# Side-chain replacements in a nanobody against a Campylobacter sputorum hydrolase

Target, the hydrolase in the agr operon (ORF 5), possibly a single domain: MKKLRICIIQTDIIMGKSDKNYHNIVNKMQDAMNVKPDVIVLPETLNLGFFPKENLYNLADKNGEKSKEIFGEFAKKYSVNIVAGSVINLKNNKIYNTNYSFDRNGNVINEYDKIHLFTPSKEHNYFENGDKISYFYIDGIKCSCFICYDLRFPEIFRIAALNGVSIVFLPAQWPLSRKNHLQTLIKARAIENQIFICSSCACGGVYGGILSGHSMLVNPLGEELMSFDEKENIQSCDINLDEILATKEKMNILNDIKFKIYDSFLP

Starting nanobody: QVQLVESGGGLVQPRGSLRLSCAASGFPVSTSYMSWYRQAPGKEREMVSTISGRSGSTNYSDSVKGRFTISRDNAKNTVYLHMNSLKPEDTAVYYCNAISPEGAPWGQGTQVTVSS

Computed backbone of the complex, before any changes:
């Protein structure tokens, strides 16, 4: 019986204030260790918020050096896996929105660049999109990480499920005005792919609105195992990965896919 | 318990020099992200300098580049701020900060006053 204790940290991220953000996050990660989680999950662009448009090249992490050092040392010290949200990240003179994830030895086990940049905020004018789906293992469990706006694109979630992913992590800075879309889409992605989905959303207010909070963990039936409101909070729960197999035994959705038919109608 | 204690502040004349010390206990500076901040009267606390743990990479605010140097002594578990060519606008309470797995403490601060 394979179980995993997931801890979600929902927090405000201060625009442009990398050192203050890391200070706050590390203190909250210390608090989270009281329940001895197997994995800590953090929000999108945790270093700078989403996003400062001025001076971005100077503010960005450089090849994830700060994220890797801080979270790598934390993961190693406490023997805990970390899905470290994402950081605004300068690589080869280009800006990316990057998830780094860490195993219990502090090794980097995932580097994923957000594929779908959020065009209403002009993210695509400042950032480069990623071009790879990546997979990693947390305590032997196959995982993937997608970021915020990626949620609106069911294709990549289906690809992850077909590749044996059991859990998709979704760091986000999602607007409160579209909270219903967040909650509906997370449940849909979990149900249709028969996987767990874990979102860690930022909260609080900056530029043009209020961030949703409402982080969520859902099981393969779309049931909420953890649910947050708009405020800062730290919650944990145990999940049972055997639920994926049990759900598939009743209805194996992935075996009924008709790609050859779909492909014949694609433009 | 993790703790930072600053020392070395004081009154200094313009163009003078000071060395601030930040002694850490309860965690190693060698694997911690260490910073100096300062707060002038009526202003918000601002970053002055940082030193990365494992890599030792340093960074400085524009207002102090070329005049201040951050360094550390892992054997003494201490971080230093060497301040040269001091100006009246450098007058502030200087705070040491750490970000480490063991915690993210602030020191209580040490006053630096540059006479005008």
């Amino acid at each position: 019986m394979k179980k995993l204790r997931i801890c979600i940290i929902q927090t405000d991220i201060i625009m442009g204030k990398s050192d203050k953000n890391y200070h706050n996050i590390v203190n909250k990660m210390q608090d989270a260790m009281n329940v001895k989680p197997d994995v800590i999950v953090l929000p999108e662009t945790l270093n700078l918020g989403f996003f400062p448009k001025e001076n971005l090249y100077n503010l960005a992490d450089k090849n994830g050096e700060k994220s890797k050092e801080i979270f790598g040392e934390f993961a190693k010290k406490y023997s805990v896996n970390i899905v470290a949200g994402s950081v605004i990240n300068l690589k080869n003179n280009k800006i990316y929105n990057t998830n780094y994830s860490f195993d219990r030895n502090g090794n980097v086990i995932n580097e994923y660049d957000k594929i779908h940049l959020f065009t209403p905020s002009k993210e695509h004018n400042y950032f480069e999109n990623g071009d790879k789906i990546s997979y990693f293992y947390i305590d032997g469990i196959k995982c993937s990480c997608f970021i915020c706006y990626d949620l609106r694109f069911p294709e990549i979630f289906r690809i992850a499920a077909l590749n044996g992913v059991s859990i998709v992590f979704l760091p986000a800075q999602w607007p409160l005005s579209r909270k219903n879309h967040l909650q509906t889409l997370i449940k849909a992605r979990a149900i249709e792919n028969q996987i767990f989905i874990c979102s860690s959303c930022a909260c609080g207010g900056v530029y043009g609105g209020i961030l949703s909070g409402h982080s969520m963990l859902v099981n393969p039936l779309g049931e909420e195992l953890m649910s947050f409101d708009e405020k800062e909070n730290i919650q944990s729960c145990d999940i049972n990965l055997d639920e994926i197999l049990a759900t598939k035994e009743k209805m194996n959705i992935l075996n009924d896919i008709k790609f050859k038919i779909y492909d014949s109608f694609l433009p | 318990q993790v703790q930072l204690v600053e020392s070395g502040g004081g009154l200094v004349q313009p163009r003078g020099s000071l060395r601030l010390s930040c002694a850490a206990s309860g965690f190693p500076v060698s694997t911690s992200y260490m910073s100096w901040y300062r707060q002038a009267p009526g202003k918000e606390r601002e970053m002055v300098s940082t030193i990365s743990g494992r890599s030792g990479s340093t960074n400085y605010s524009d207002s102090v580049k070329g005049r201040f140097t951050i360094s550390r002594d892992n054997a003494k578990n201490t971080v230093y701020l060497h301040m040269n060519s001091l100006k009246p606008e450098d007058t502030a309470v200087y705070y040491c900060n750490a970000i480490s797995p063991e915690g993210a403490p602030w020191g209580q601060g040490t006053q630096v006053t540059v006479s005008s």

The site is largely helical. On the target, acidic Glu65, Glu69 and Glu73 lie among lysines and nonpolar Ile70 and Phe74, with Asp19, His23 and Gln30 on a neighbouring stretch. The binder's CDR1 and CDR2 loops face the glutamates, while CDR3 reaches from His23 to Tyr78. Numbering is sequential along each chain, without an antibody scheme, and all replacements are in the binder. Every structure and outcome here is computed, and none is measured.

## p.Gly53Asn, p.Ser55Asn, p.Gly103Leu and p.Ala104Asp

In CDR2, the Gly53 backbone hydrogen-bonds to target Glu69, and Ser55 to Glu65. In CDR3, Gly103 grazes target Gln30, while Ala104 rests on His23 and bonds to it through the backbone. Relative to the starting design, these replacements make the predicted interaction much weaker.

The mutant has no reliable pose. Larger side chains may crowd the close backbone contacts, but no single replacement can be blamed. The starting design remains the running best.

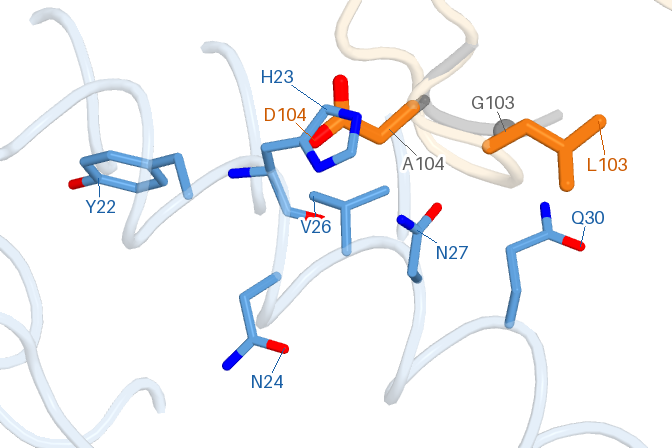
p.Ala104Asp and p.Gly103Leu, overlaid on the earlier pose near target His23 and Gln30, with old side chains gray, new ones orange and target residues blue. Only one of the repeated predictions is pictured each time, with dashes for its possible hydrogen bonds; the text follows the consensus of the predictions, so the two can differ.

## p.Tyr33Trp

Tyr33 in CDR1 lies against target Lys66 and Ile70. Applied to this binder, p.Tyr33Trp yields a tighter predicted binder.

Trp33 keeps those partners and extends to Glu65 and Glu69. The larger indole probably covers more of the helix, including the nonpolar stems of its charged side chains. This mutant becomes the running best.

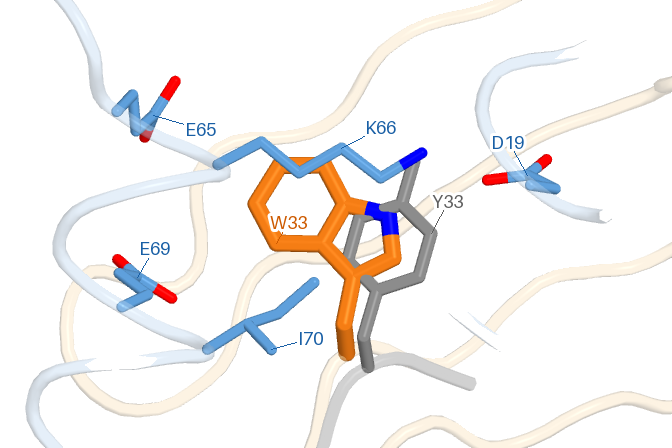
p.Tyr33Trp beside target Glu65, Lys66, Glu69 and Ile70.

## p.Thr31Arg

Thr31 in CDR1 rests against target Glu73. Set against the running best, the p.Thr31Arg mutant is computed to be a roughly equivalent binder.

Arg31 keeps the contact and adds a salt bridge to Glu73. The cost of desolvating the charges and restraining a flexible side chain may cancel the gain. Thr31 stays.

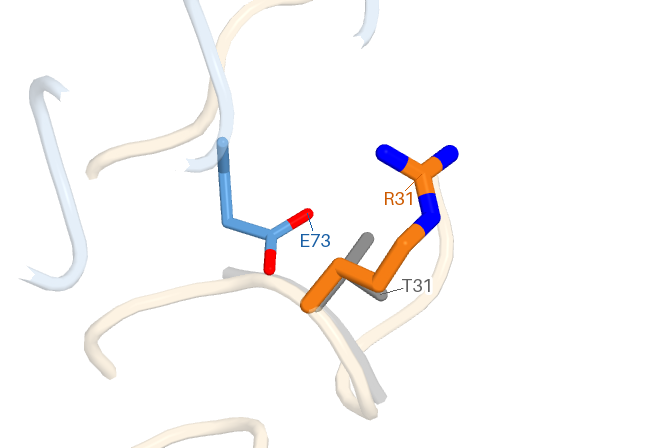
p.Thr31Arg beside target Glu73.

## p.Ser55Gly and p.Ser100Arg

In the running best, Ser55 hydrogen-bonds to target Glu65 and Glu69, and Ser100 in CDR3 only brushes Val26. It would seem that this pair leaves predicted affinity higher.

Gly55 gives up the serine's bonds, while Arg100 forms a salt bridge with Glu73. Binder Ser52 now leans on Glu65, and Asn97 and Ile99 engage His23. Some contacts lapse, including those of Trp33 with Glu69 and of the Glu102 backbone with Gln30. The added charge or a more flexible CDR2 could explain the gain, and both replacements are carried forward.

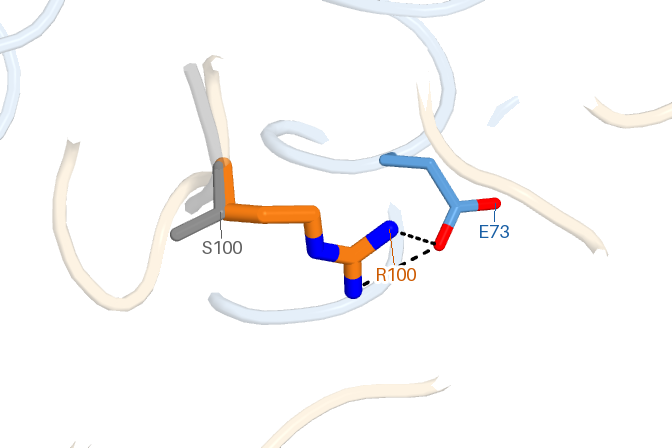
p.Ser100Arg beside target Glu73.

## p.Thr31Arg and p.Ser52Gly

Thr31 now only skims target Glu69 and Glu73, while Ser52 in CDR2 sits against Glu65 and hydrogen-bonds to it. For this binder, the pair is predicted to be about binding-neutral.

Arg31 pairs with Glu73 but approaches the like-charged target Lys76. Gly52 makes little contact, although the binder's Gly55 and Gly56 backbones now bond to Glu65. Binder Ser35 gains a bond to Asp19, and Asn97 loses its bond to His23. These exchanges appear to balance, and neither replacement is kept.

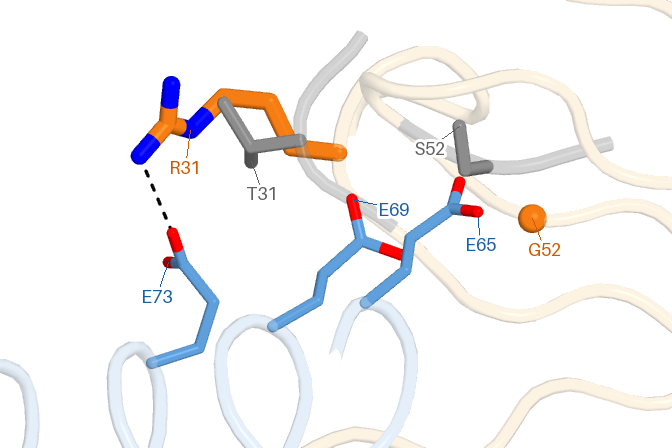
p.Thr31Arg and p.Ser52Gly near target Glu65, Glu69 and Glu73.

## p.Pro28Thr

Pro28 in CDR1 has no persistent contact with the target. The prediction for p.Pro28Thr is essentially no change in binding.

Thr28 also stays clear, which probably explains the result. Elsewhere, binder Ser35 bonds to Asp19 and Glu44 pairs with Lys20, while Asn97, Arg100 and Pro101 lose polar links to His23, Glu73 and Tyr78, respectively. The running best is unchanged.

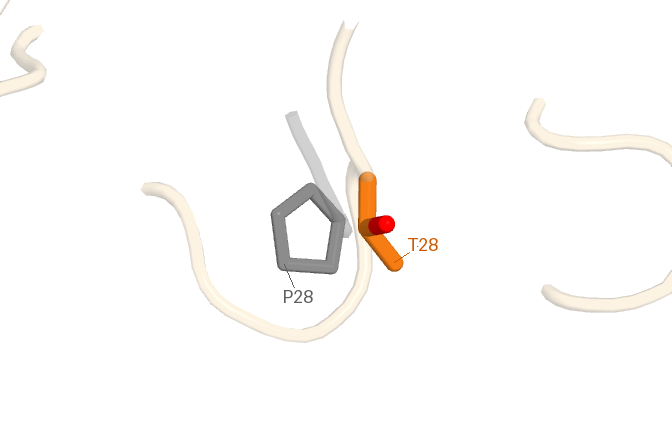
p.Pro28Thr, with no target residue close enough to be drawn.

## p.Trp33Tyr

Trp33 covers target Glu65, Lys66 and Ile70. Relative to the running best, restoring tyrosine makes the modelled interaction much weaker.

Tyr33 retains Lys66 and Ile70 but no longer reaches Glu65. This fits a preference for the broader ring, although the contact change hardly explains so large a drop. Trp33 stays.

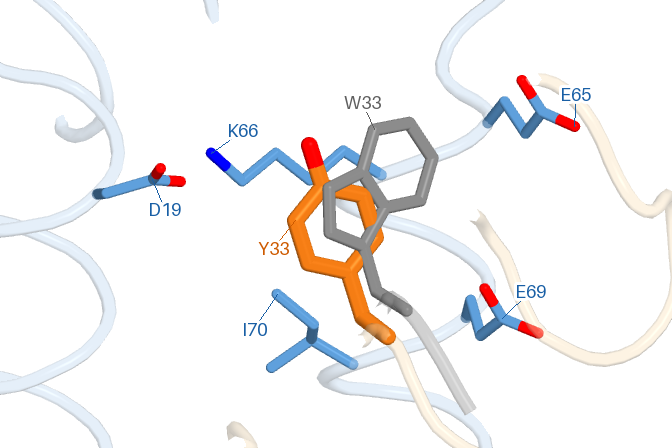
p.Trp33Tyr beside target Glu65, Lys66, Glu69 and Ile70.

## p.Gly53Gln, p.Arg54Tyr, p.Pro101Ser and p.Ala104Pro

Gly53 and Arg54 bond through their backbones to target Glu69, and Arg54 also pairs with Glu73, near Lys76. Pro101 in CDR3 nestles among target Glu73, Phe74, Lys77 and Tyr78, with backbone bonds to Gln30 and Tyr78. Ala104 now lacks a stable partner. Applied together, these replacements yield a far looser predicted binder.

No dependable pose emerges. Losing the proline's snug fit or disturbing CDR2 could each be costly, but the effects cannot be separated. The mutant is set aside.

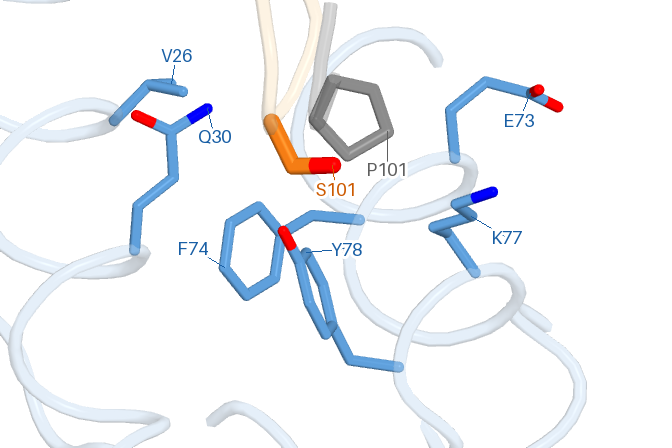
p.Pro101Ser, overlaid on the earlier pose near target Gln30, Glu73, Phe74, Lys77 and Tyr78.

## p.Trp33Phe

The indole of Trp33 spans target Glu65, Lys66 and Ile70. Set against the running best, the p.Trp33Phe mutant is a weaker predicted binder.

Phe33 touches Glu65 and Lys66 but misses Ile70, and binder Ser52 loses its hold on Glu65. Neither single ring appears able to span the patch that tryptophan covers, so Trp33 is retained.

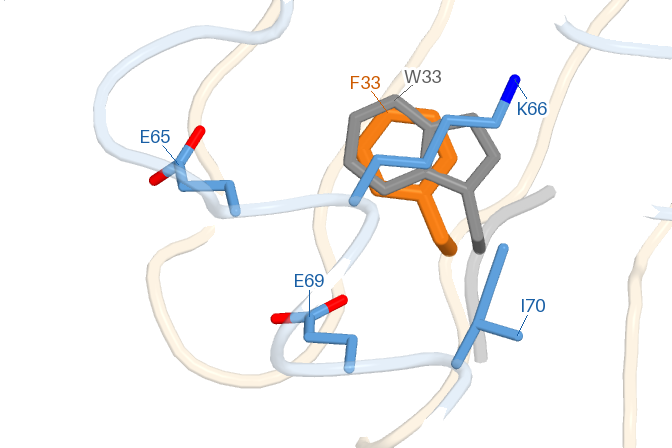
p.Trp33Phe beside target Glu65, Lys66, Glu69 and Ile70.

## p.Ser35Tyr, p.Ser57Thr, p.Ala98Leu and p.Ala104Pro

Ser35 in CDR1 and Ala98 in CDR3 lightly touch target Asp19 and His23, respectively. Ser57 in CDR2 hydrogen-bonds to Glu65, and Ala104 has no lasting contact. It would seem that these replacements leave predicted affinity far lower.

The mutant cannot be placed with confidence. Tyrosine and leucine may be too bulky for their positions, or proline may distort CDR3, but none is tested alone. None is kept.

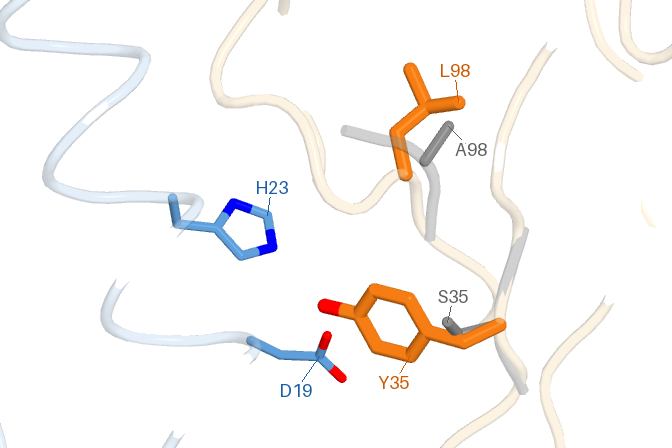
p.Ser35Tyr and p.Ala98Leu, overlaid on the earlier pose near target Asp19 and His23.

## p.Ser52Arg

Ser52 lies against target Glu65 and hydrogen-bonds to it. For this binder, p.Ser52Arg is predicted to hinder binding severely.

Arg52 forms a salt bridge with Glu65, and Trp33 regains Glu69, but binder Ser57 loses its bond to Glu65. These contacts do not account for the size of the loss. A long side chain may fit poorly here despite its complementary charge. Ser52 stays.

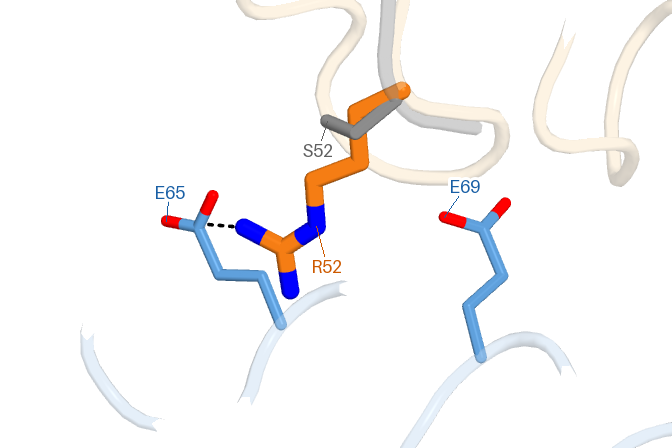
p.Ser52Arg beside target Glu65 and Glu69.

## p.Thr31Arg, p.Ser32Tyr, p.Ser52Gly and p.Ser57Arg

In CDR1, Thr31 skims target Glu69 and Glu73, and Ser32 brushes Glu69. Ser52 and Ser57 both hydrogen-bond to Glu65. The prediction for this combination is enhanced binding.

Arg31 pairs with Glu73, still near Lys76, and Tyr32 settles against the same glutamate. Gly52 makes little contact, while Arg57 forms a salt bridge with Glu65 and lies along target Lys62. Binder Trp33, Ser35 and Tyr37 gain hydrogen bonds to Glu69, Asp19 and His23, respectively. Asn97 loses its bond to His23, and Arg100 its salt bridge.

Because p.Thr31Arg with p.Ser52Gly is about neutral on the same background, the gain probably requires Tyr32, Arg57 or both, perhaps helped by the other two. The whole set enters the running best.

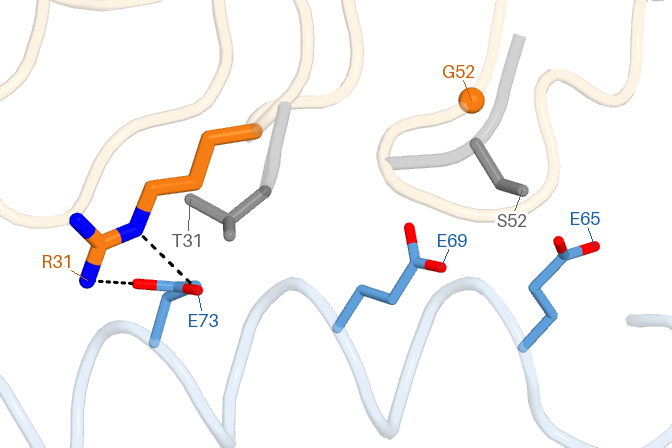
p.Thr31Arg and p.Ser52Gly near target Glu65, Glu69 and Glu73.

## p.Gly53Tyr and p.Arg54Gln

Gly53 and Arg54 hold target Glu69 through backbone hydrogen bonds. Relative to the running best, this pair makes the computed interaction much weaker.

Tyr53 leans on Glu69 and Gln54 scarcely reaches it, with neither keeping its backbone bond. Binder Arg31 and Tyr32 also lose their close fit against Glu73. The new ring may displace the loop, although the loss of positive charge could also matter. Neither replacement is kept.

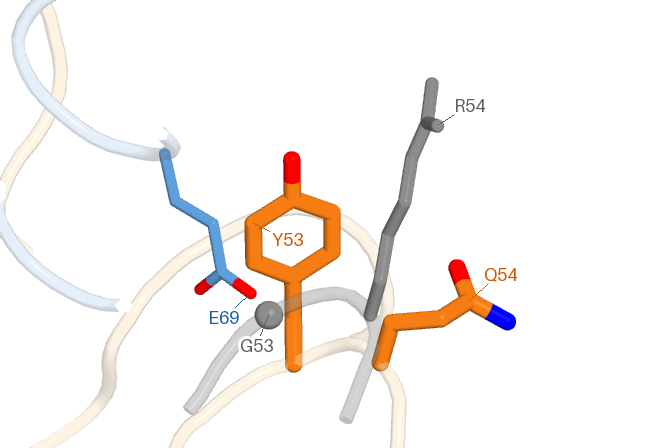
p.Gly53Tyr and p.Arg54Gln beside target Glu69.

## p.Gly52Ile

Gly52 makes only marginal contact with target Glu69. Applied to this binder, p.Gly52Ile yields a much looser predicted binder.

The mutant has no trustworthy pose. Serine and glycine are accommodated here while arginine and isoleucine are not, which suggests a shortage of space. Gly52 stays.

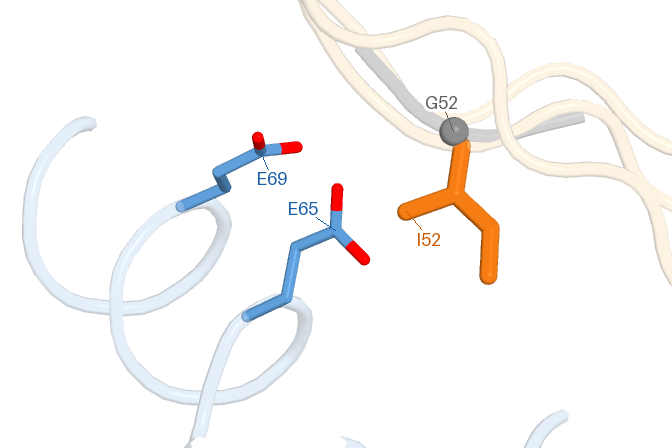
p.Gly52Ile, overlaid on the earlier pose near target Glu65 and Glu69.

## The resulting design and the target's preferences

The best design overall carries p.Thr31Arg, p.Ser32Tyr, p.Tyr33Trp, p.Ser52Gly, p.Ser55Gly, p.Ser57Arg and p.Ser100Arg. It is predicted to bind far better than the starting nanobody, with a confidently modelled interface.

Final nanobody: QVQLVESGGGLVQPRGSLRLSCAASGFPVSRYWMSWYRQAPGKEREMVSTIGGRGGRTNYSDSVKGRFTISRDNAKNTVYLHMNSLKPEDTAVYYCNAIRPEGAPWGQGTQVTVSS

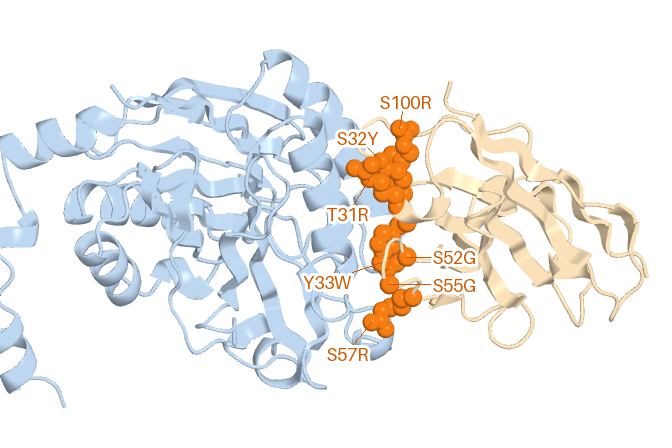
The whole final complex, with the target pale blue, the binder pale orange and side chains that differ from the start as orange spheres.

The predictions favor tryptophan at binder position 33, over the target helix around Lys66, and a small residue at 52. They also favor keeping Gly53 and Arg54, whose backbones hold Glu69, although these are only replaced in combination. Arg57 at Glu65 and Tyr32 beside Arg31 at Glu73 are favored as a group, with Gly52.

The rest of the modelled interface combines nonpolar fit with polar anchors. Binder Ile99 lies against His23 and Ile70, Pro101 sits by Phe74 and Tyr78, and Glu102 pairs with Lys77. Binder Ser35, Tyr37 and Met47 surround Asp19, and Glu44 pairs with Lys20.

The predictions argue against smaller rings at 33, bulk at 52 and, less certainly, any side chain at 53. They also discourage adding positive charge merely because a glutamate is near: a new salt bridge alone brings no predicted gain at 31 and accompanies a large predicted loss at 52.